Designing a minibinder against a DUF2624 protein

The target is a DUF2624 domain-containing protein from Bacillaceae, or possibly one domain of it. Its site is a largely helical surface where hydrophobic side chains lie among polar and charged ones, and a 90-residue minibinder meets it with its third and fourth helices.

Target sequence: MKLFEMMINHKVNTITPDELLGLARQYNVKLTKDQASIICKVVAGKNINVFNKVERQKAIKQVADQTGLATANELEAIFQQLTANLK

Starting binder: SGKVRALAKKVAEAIKAGDEAKALSLLREVKEEAKSLVKSERTKERIGNFYNAAKFLIDHFIGKDPELLRKGVLEIIEEMMKEVEEEQNN

The two are predicted to dock like this:
């Protein structure tokens, strides 16, 4: 599913904190505004391939280093939802 | 499968019109029709996952690039129907 993956990666690369909060609500992931801002600083503009495990884990680790495991686990949950039908 | 194809065409038409509510309503019909063709709860779960993927594209891209959105949604529906066909052949 090349087009789907390209569109997801583009959305992640351009995502704002408000859009991320909306996405988290859709996936039942509790996320504060501050947590969303930190996640966006790690992922937006980085051209992350969310379908690549190494790149996902790097982003998750960067979030864990900056704010702790709670926010990193929430990012991991969001990545799992974005990729769930492709496992 | 003919019914799914007809519904998929209507989803594509709604995307071209920028009509998110209609595209999502028709996409739900695609999901339910595909689920009706299979018995396995595992396959029904996979169909639901493809529906959620297509819904994500519609929610976030409607009204921006209709041709890219149309192609991406149709790609997902094609993969959904490959899962249906795989169960029917096994």
């Amino acid at each position: 599913m090349k087009l789907f993956e390209m569109m997801i990666n583009h959305k992640v690369n351009t995502i704002t904190p408000d859009e991320l909060l909306g996405l988290a609500r859709q996936y039942n992931v509790k996320l504060t505004k501050d947590q969303a801002s930190i996640i966006c600083k790690v992922v937006a503009g980085k051209n992350i391939n969310v379908f690549n495990k190494v790149e996902r884990q790097k982003a998750i680790k960067q979030v864990a280093d900056q704010t702790g495991l709670a926010t990193a686990n929430e990012l991991e949950a969001i990545f799992q939802q974005l990729t769930a039908n492709l496992k | 499968s003919g019914k799914v194809r007809a519904l998929a065409k209507k989803v594509a038409e709604a995307i071209k019109a920028g009509d998110e509510a209609k595209a999502l309503s028709l996409l739900r019909e695609v999901k339910e029709e595909a689920k009706s063709l299979v018995k396995s709860e595992r396959t029904k779960e996979r169909i639901g996952n493809f529906y959620n993927a297509a819904k994500f594209l519609i929610d976030h891209f409607i009204g921006k690039d209709p041709e890219l959105l149309r192609k991406g949604v149709l790609e997902i529906i094609e993969e959904m129907m490959k899962e249906v066909e795989e169960e029917q052949n096994n």

Every structure and effect described here comes from computational prediction, not measurement. Each variant is compared with the working design, the best one so far, and replacements are always in the binder.

1. Problem: Does E45→R leave binding unchanged? Solution: Yes, predicted binding is about the same. On binder helix 3, E45 has no steady contact with the target, and arginine only grazes target K87. Reversing the charge probably matters little because the position lies at the fringe of the interface. The starting binder remains the working design.

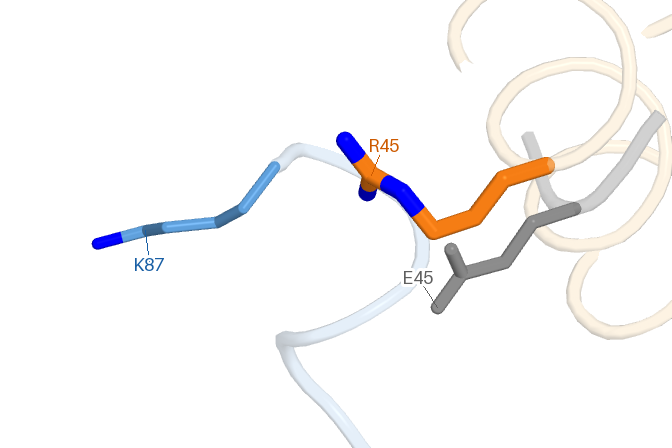
E45→R beside target K87, with the old side chain in gray, the new one in orange and the target in blue. Throughout, dashed lines are the polar contacts of just the one model drawn; the text goes by what most predictions agree on, which may be fewer bonds.

2. Problem: Does N49→T hurt binding? Solution: No, modelled binding is essentially unchanged. N49 on helix 3 lightly brushes target A84 and N85. Threonine, another small polar residue, settles against N85, as does binder A53, but the closer contact with this target loop brings no clear benefit. N49 stays.

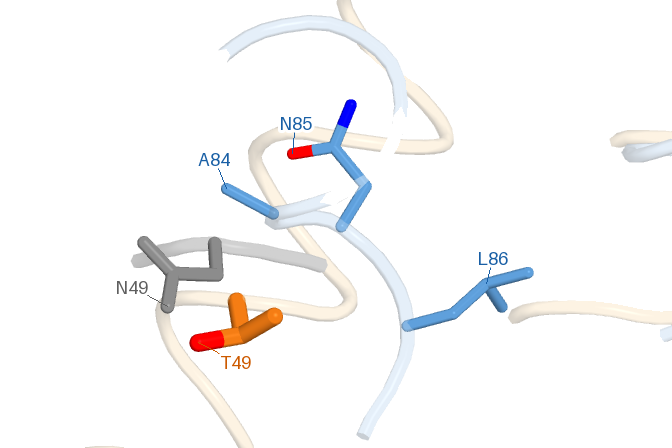
N49→T with target A84, N85 and L86.

3. Problem: Is L57→Y positive, negative or null for affinity? Solution: Strongly negative, by prediction. L57 on helix 3 rests on the hydrophobic target residues F4 and M7, whereas the tyrosine variant cannot be placed on the target with confidence. A bulky ring with a polar tip may not fit where leucine does, so leucine is retained.

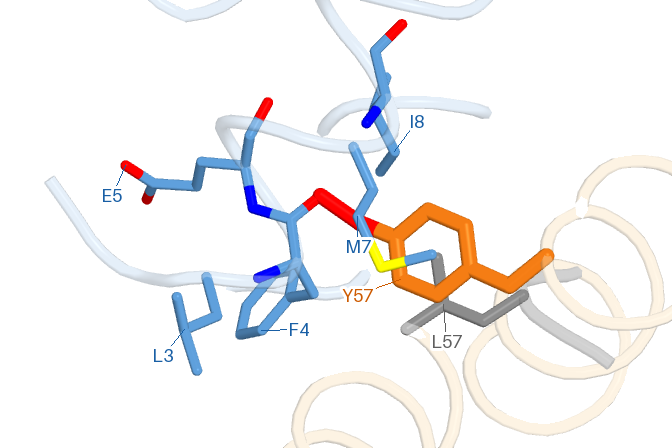
L57→Y with target L3, F4, E5, M7 and I8.

4. Problem: If I introduce N49→H/F61→L/L69→V, does binding go down? Solution: Yes, it is predicted to drop. On helix 3, H49 lies more fully against target A84 and N85, and L61 keeps the contact with target M7 while adding K11. On helix 4, V69 presses on M7, which leucine only skims. These added contacts do not explain the loss, and no single replacement can be blamed. None is kept.

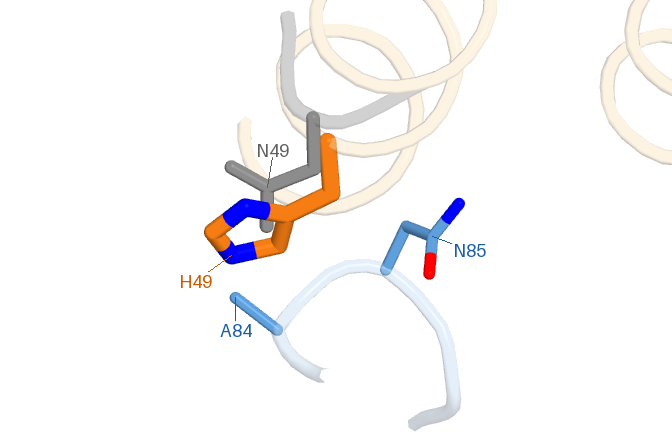
N49→H with target A84 and N85.

5. Problem: Is the I76→V variant worth synthesizing if my goal is tighter binding? Solution: Yes, likely worth it, since predicted binding improves. At this helix 4 position, both isoleucine and valine sit against target M1 and F4. The unchanged partners leave the gain unexplained, although a smaller branched hydrophobic side chain may let the surfaces fit more comfortably. V76 enters the working design.

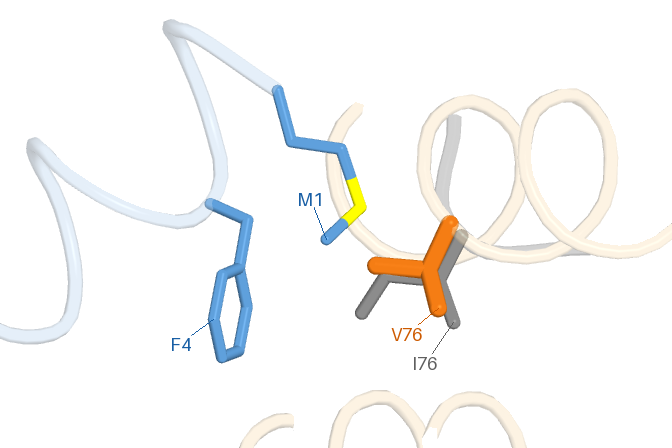
I76→V with target M1 and F4.

6. Problem: Does A53→M make the binder–target association less stable? Solution: No, the modelled association becomes far more stable. A53 on helix 3 touches target F4 and N85, while methionine reaches M1, F4, L82 and L86. Its long, flexible side chain plausibly fills hydrophobic space between the two ends of the target chain. Binder R46 also gains packing and hydrogen bonds with target N85. M53 is carried forward.

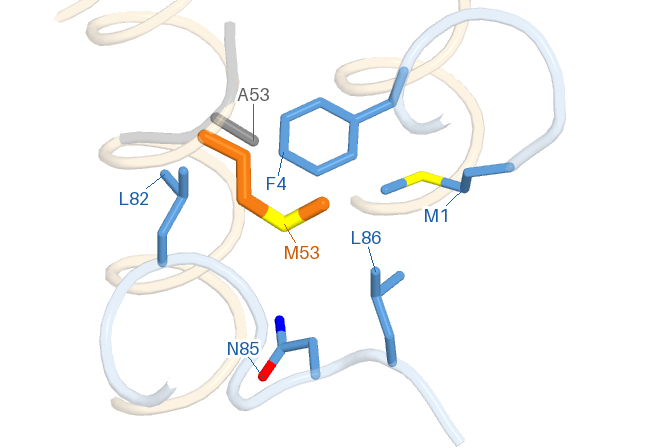
A53→M with target M1, F4, L82, N85 and L86.

7. Problem: Does R46→K leave binding unchanged? Solution: No, computed binding goes down sharply. R46 on helix 3 lies against target N85 and hydrogen-bonds to it, but lysine scarcely reaches it. Binder D59 and H60 also lose hydrogen bonds to target Q26, and M53 parts from target L82. Since the charge is preserved, arginine's reach and hydrogen-bonding geometry seem to matter in this setting. The working design keeps R46.

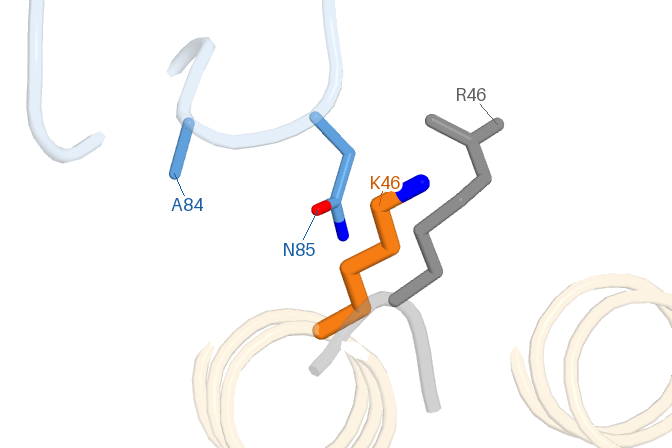
R46→K with target A84 and N85.

8. Problem: Does F61→Q hurt binding? Solution: Yes, it is predicted to hurt badly. The ring of F61 on helix 3 covers target M7 and K11, whereas glutamine makes no lasting contact. Binder K64 also loses its salt bridge to target E19, and D59 its hydrogen bond to target Q26. A polar amide is probably a poor partner for methionine and the hydrocarbon stem of lysine. F61 stays.

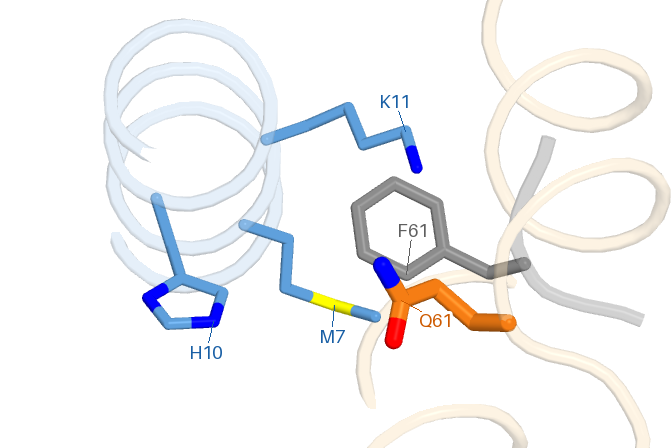
F61→Q with target M7, H10 and K11.

9. Problem: Does F50→Y rate as positive, negative or null for affinity? Solution: Null, most likely, as the prediction hardly moves. Either ring at this helix 3 position leans on target M1 and N85. The added hydroxyl appears to be tolerated without finding a useful partner, and F50 is retained.

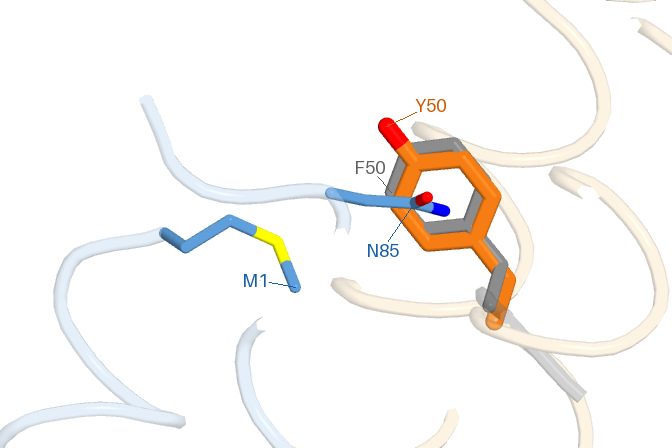
F50→Y with target M1 and N85.

10. Problem: So if I introduce E75→D, does binding go down? Solution: No, predicted binding holds steady. E75 on helix 4 lies against target M1 and L3 and hydrogen-bonds to the backbone of K2, L3 and F4. The shorter aspartate loses those bonds and only brushes M1 and L3, suggesting that this network is less essential than it looks. With nothing gained, E75 stays.

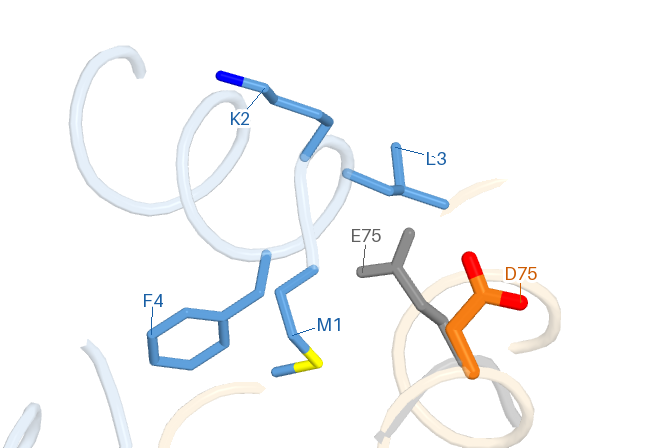
E75→D with target M1, K2, L3 and F4.

11. Problem: Is K55→R/L57→V/E75→R worth synthesizing for tighter binding? Solution: No, it is expected to bind far worse. On helix 3, R55 makes fuller contact with target Q26, and V57 still meets target F4 and M7. On helix 4, R75 touches target M1 but gives up glutamate's backbone hydrogen bonds. A positive charge near the start of a target helix may be unfavorable, as may a smaller residue at 57, but the effects cannot be separated. The variant is set aside.

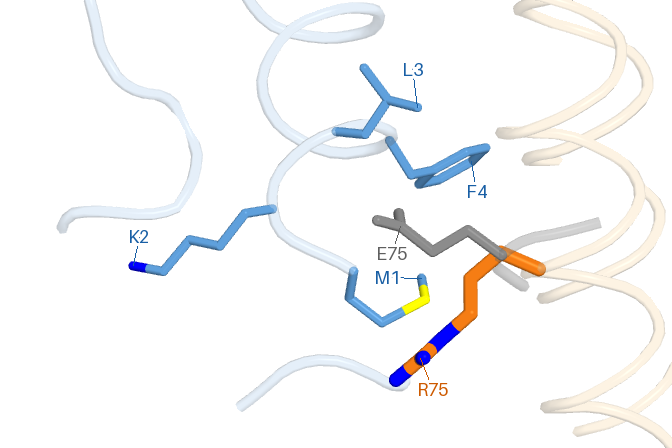
E75→R with target M1, K2, L3 and F4.

12. Problem: Does L57→K make the association less stable? Solution: Yes, the modelled association is much less stable. In place of leucine's contacts from helix 3 to target F4 and M7, no reliable binding arrangement emerges. Burying a charge there would probably be costly, and together with the tyrosine result this suggests a need for both hydrophobicity and a suitable shape. L57 stays.

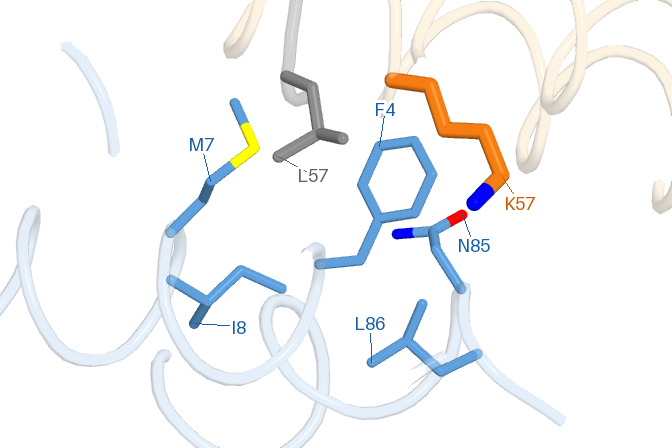
L57→K with target F4, M7, I8, N85 and L86.

13. Problem: Does R46→K/I47→V/M53→P leave binding unchanged? Solution: No, predicted binding goes up. All lie on helix 3. K46 loses arginine's hold on target N85, position 47 has no steady target contact before or after, and proline trades methionine's broad hydrophobic contacts for target A84. Binder N49 and F50 now also meet A84, and N52 meets target Y27. Proline may reshape the helix so that R46 becomes dispensable, which would explain why R46→K is damaging alone yet tolerated here, but this variant cannot assign credit. All three replacements join the working design.

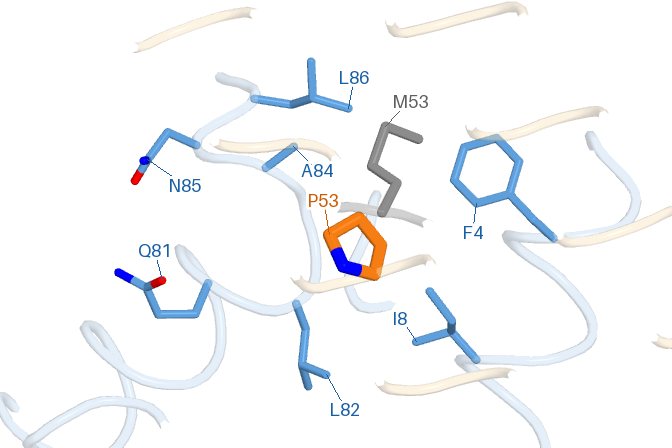
M53→P with target F4, I8, Q81, L82, A84, N85 and L86.

14. Problem: Does P53→A hurt binding? Solution: Yes, computed binding suffers greatly. Alanine touches target F4 and L86 instead of A84, and the binder shifts. Binder N49 and F50 leave A84, N52 leaves target Y27, and K64 comes near the like-charged target K11. Alanine normally suits a helix better than proline, so proline's constraint on the helix 3 backbone may be what supports the working arrangement. P53 is retained.

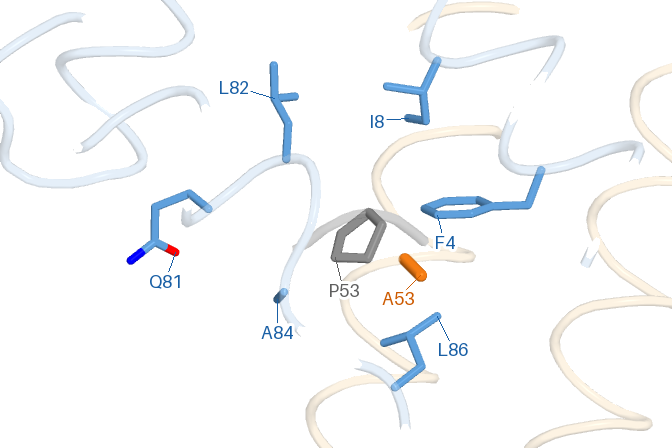
P53→A with target F4, I8, Q81, L82, A84 and L86.

15. Problem: Is P53→Q positive, negative or null for affinity? Solution: Negative, most likely, with a large predicted loss. Glutamine gives up target A84 to rest on F4 and hydrogen-bond to the backbone of K87. The binder again moves, losing its neighboring contacts with target A84 and Y27 and bringing K64 close to target K11. The resemblance to alanine points to the removal of proline as the cause, and P53 stays.

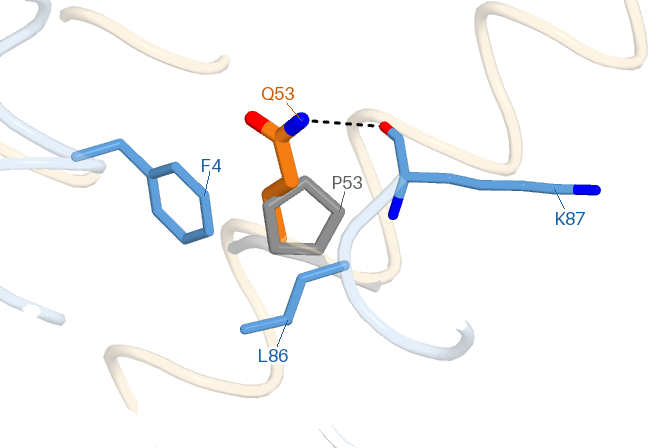
P53→Q with target F4, L86 and K87, the old binder overlaid on the new pose.

16. Problem: If I introduce H60→Y, does binding go down? Solution: No, it is predicted to hold steady. H60 on helix 3 rests on target K11. Tyrosine keeps that contact and extends to target E19, hydrogen-bonding to its backbone. The new bond may merely replace one with water, and the working design keeps H60.

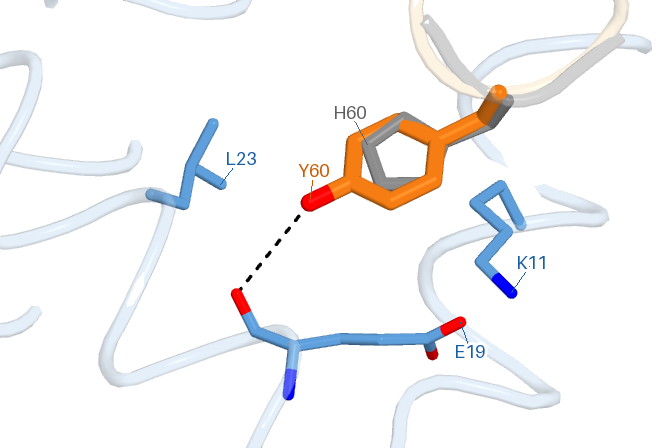
H60→Y with target K11, E19 and L23.

The best design overall is variant 13, which differs from the start by R46→K/I47→V/A53→P/I76→V. It is predicted to bind far better than the starting binder, with a confidently modelled interface.

Final binder: SGKVRALAKKVAEAIKAGDEAKALSLLREVKEEAKSLVKSERTKEKVGNFYNPAKFLIDHFIGKDPELLRKGVLEVIEEMMKEVEEEQNN

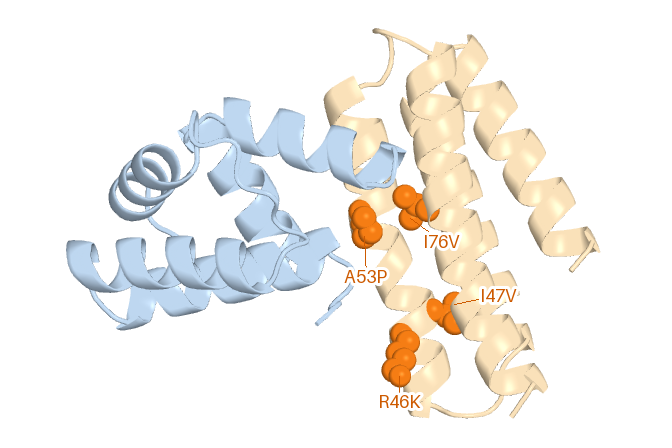
The final complex, with the target in pale blue, the binder in pale orange and the side chains that differ from the start as orange spheres.

The predictions favor a hydrophobic binder face over target F4, M7 and I8. Leucine suits position 57, phenylalanine suits 61, and valine is preferred to isoleucine at 76. Binder F56, against target I8, K11, L23 and L82, and binder L68, against target L3 and M7, complete this face, although neither is varied. Around it, binder N52 hydrogen-bonds to target Q81 and binder E79 forms a salt bridge with target K2, both also untested, while either glutamate or aspartate serves at 75.

At binder position 53, the predictions favor either methionine reaching hydrophobic target residues, with R46 holding target N85, or, better still, proline alongside K46 and V47, with helix 3 resting on target A84 and Y27. They disfavor tyrosine or lysine at 57, glutamine at 61, lysine at 46 when 53 is methionine, and alanine or glutamine in place of P53. Extra contacts at the margins, from binder positions 45, 49 or 60, bring no clear predicted gain on their own.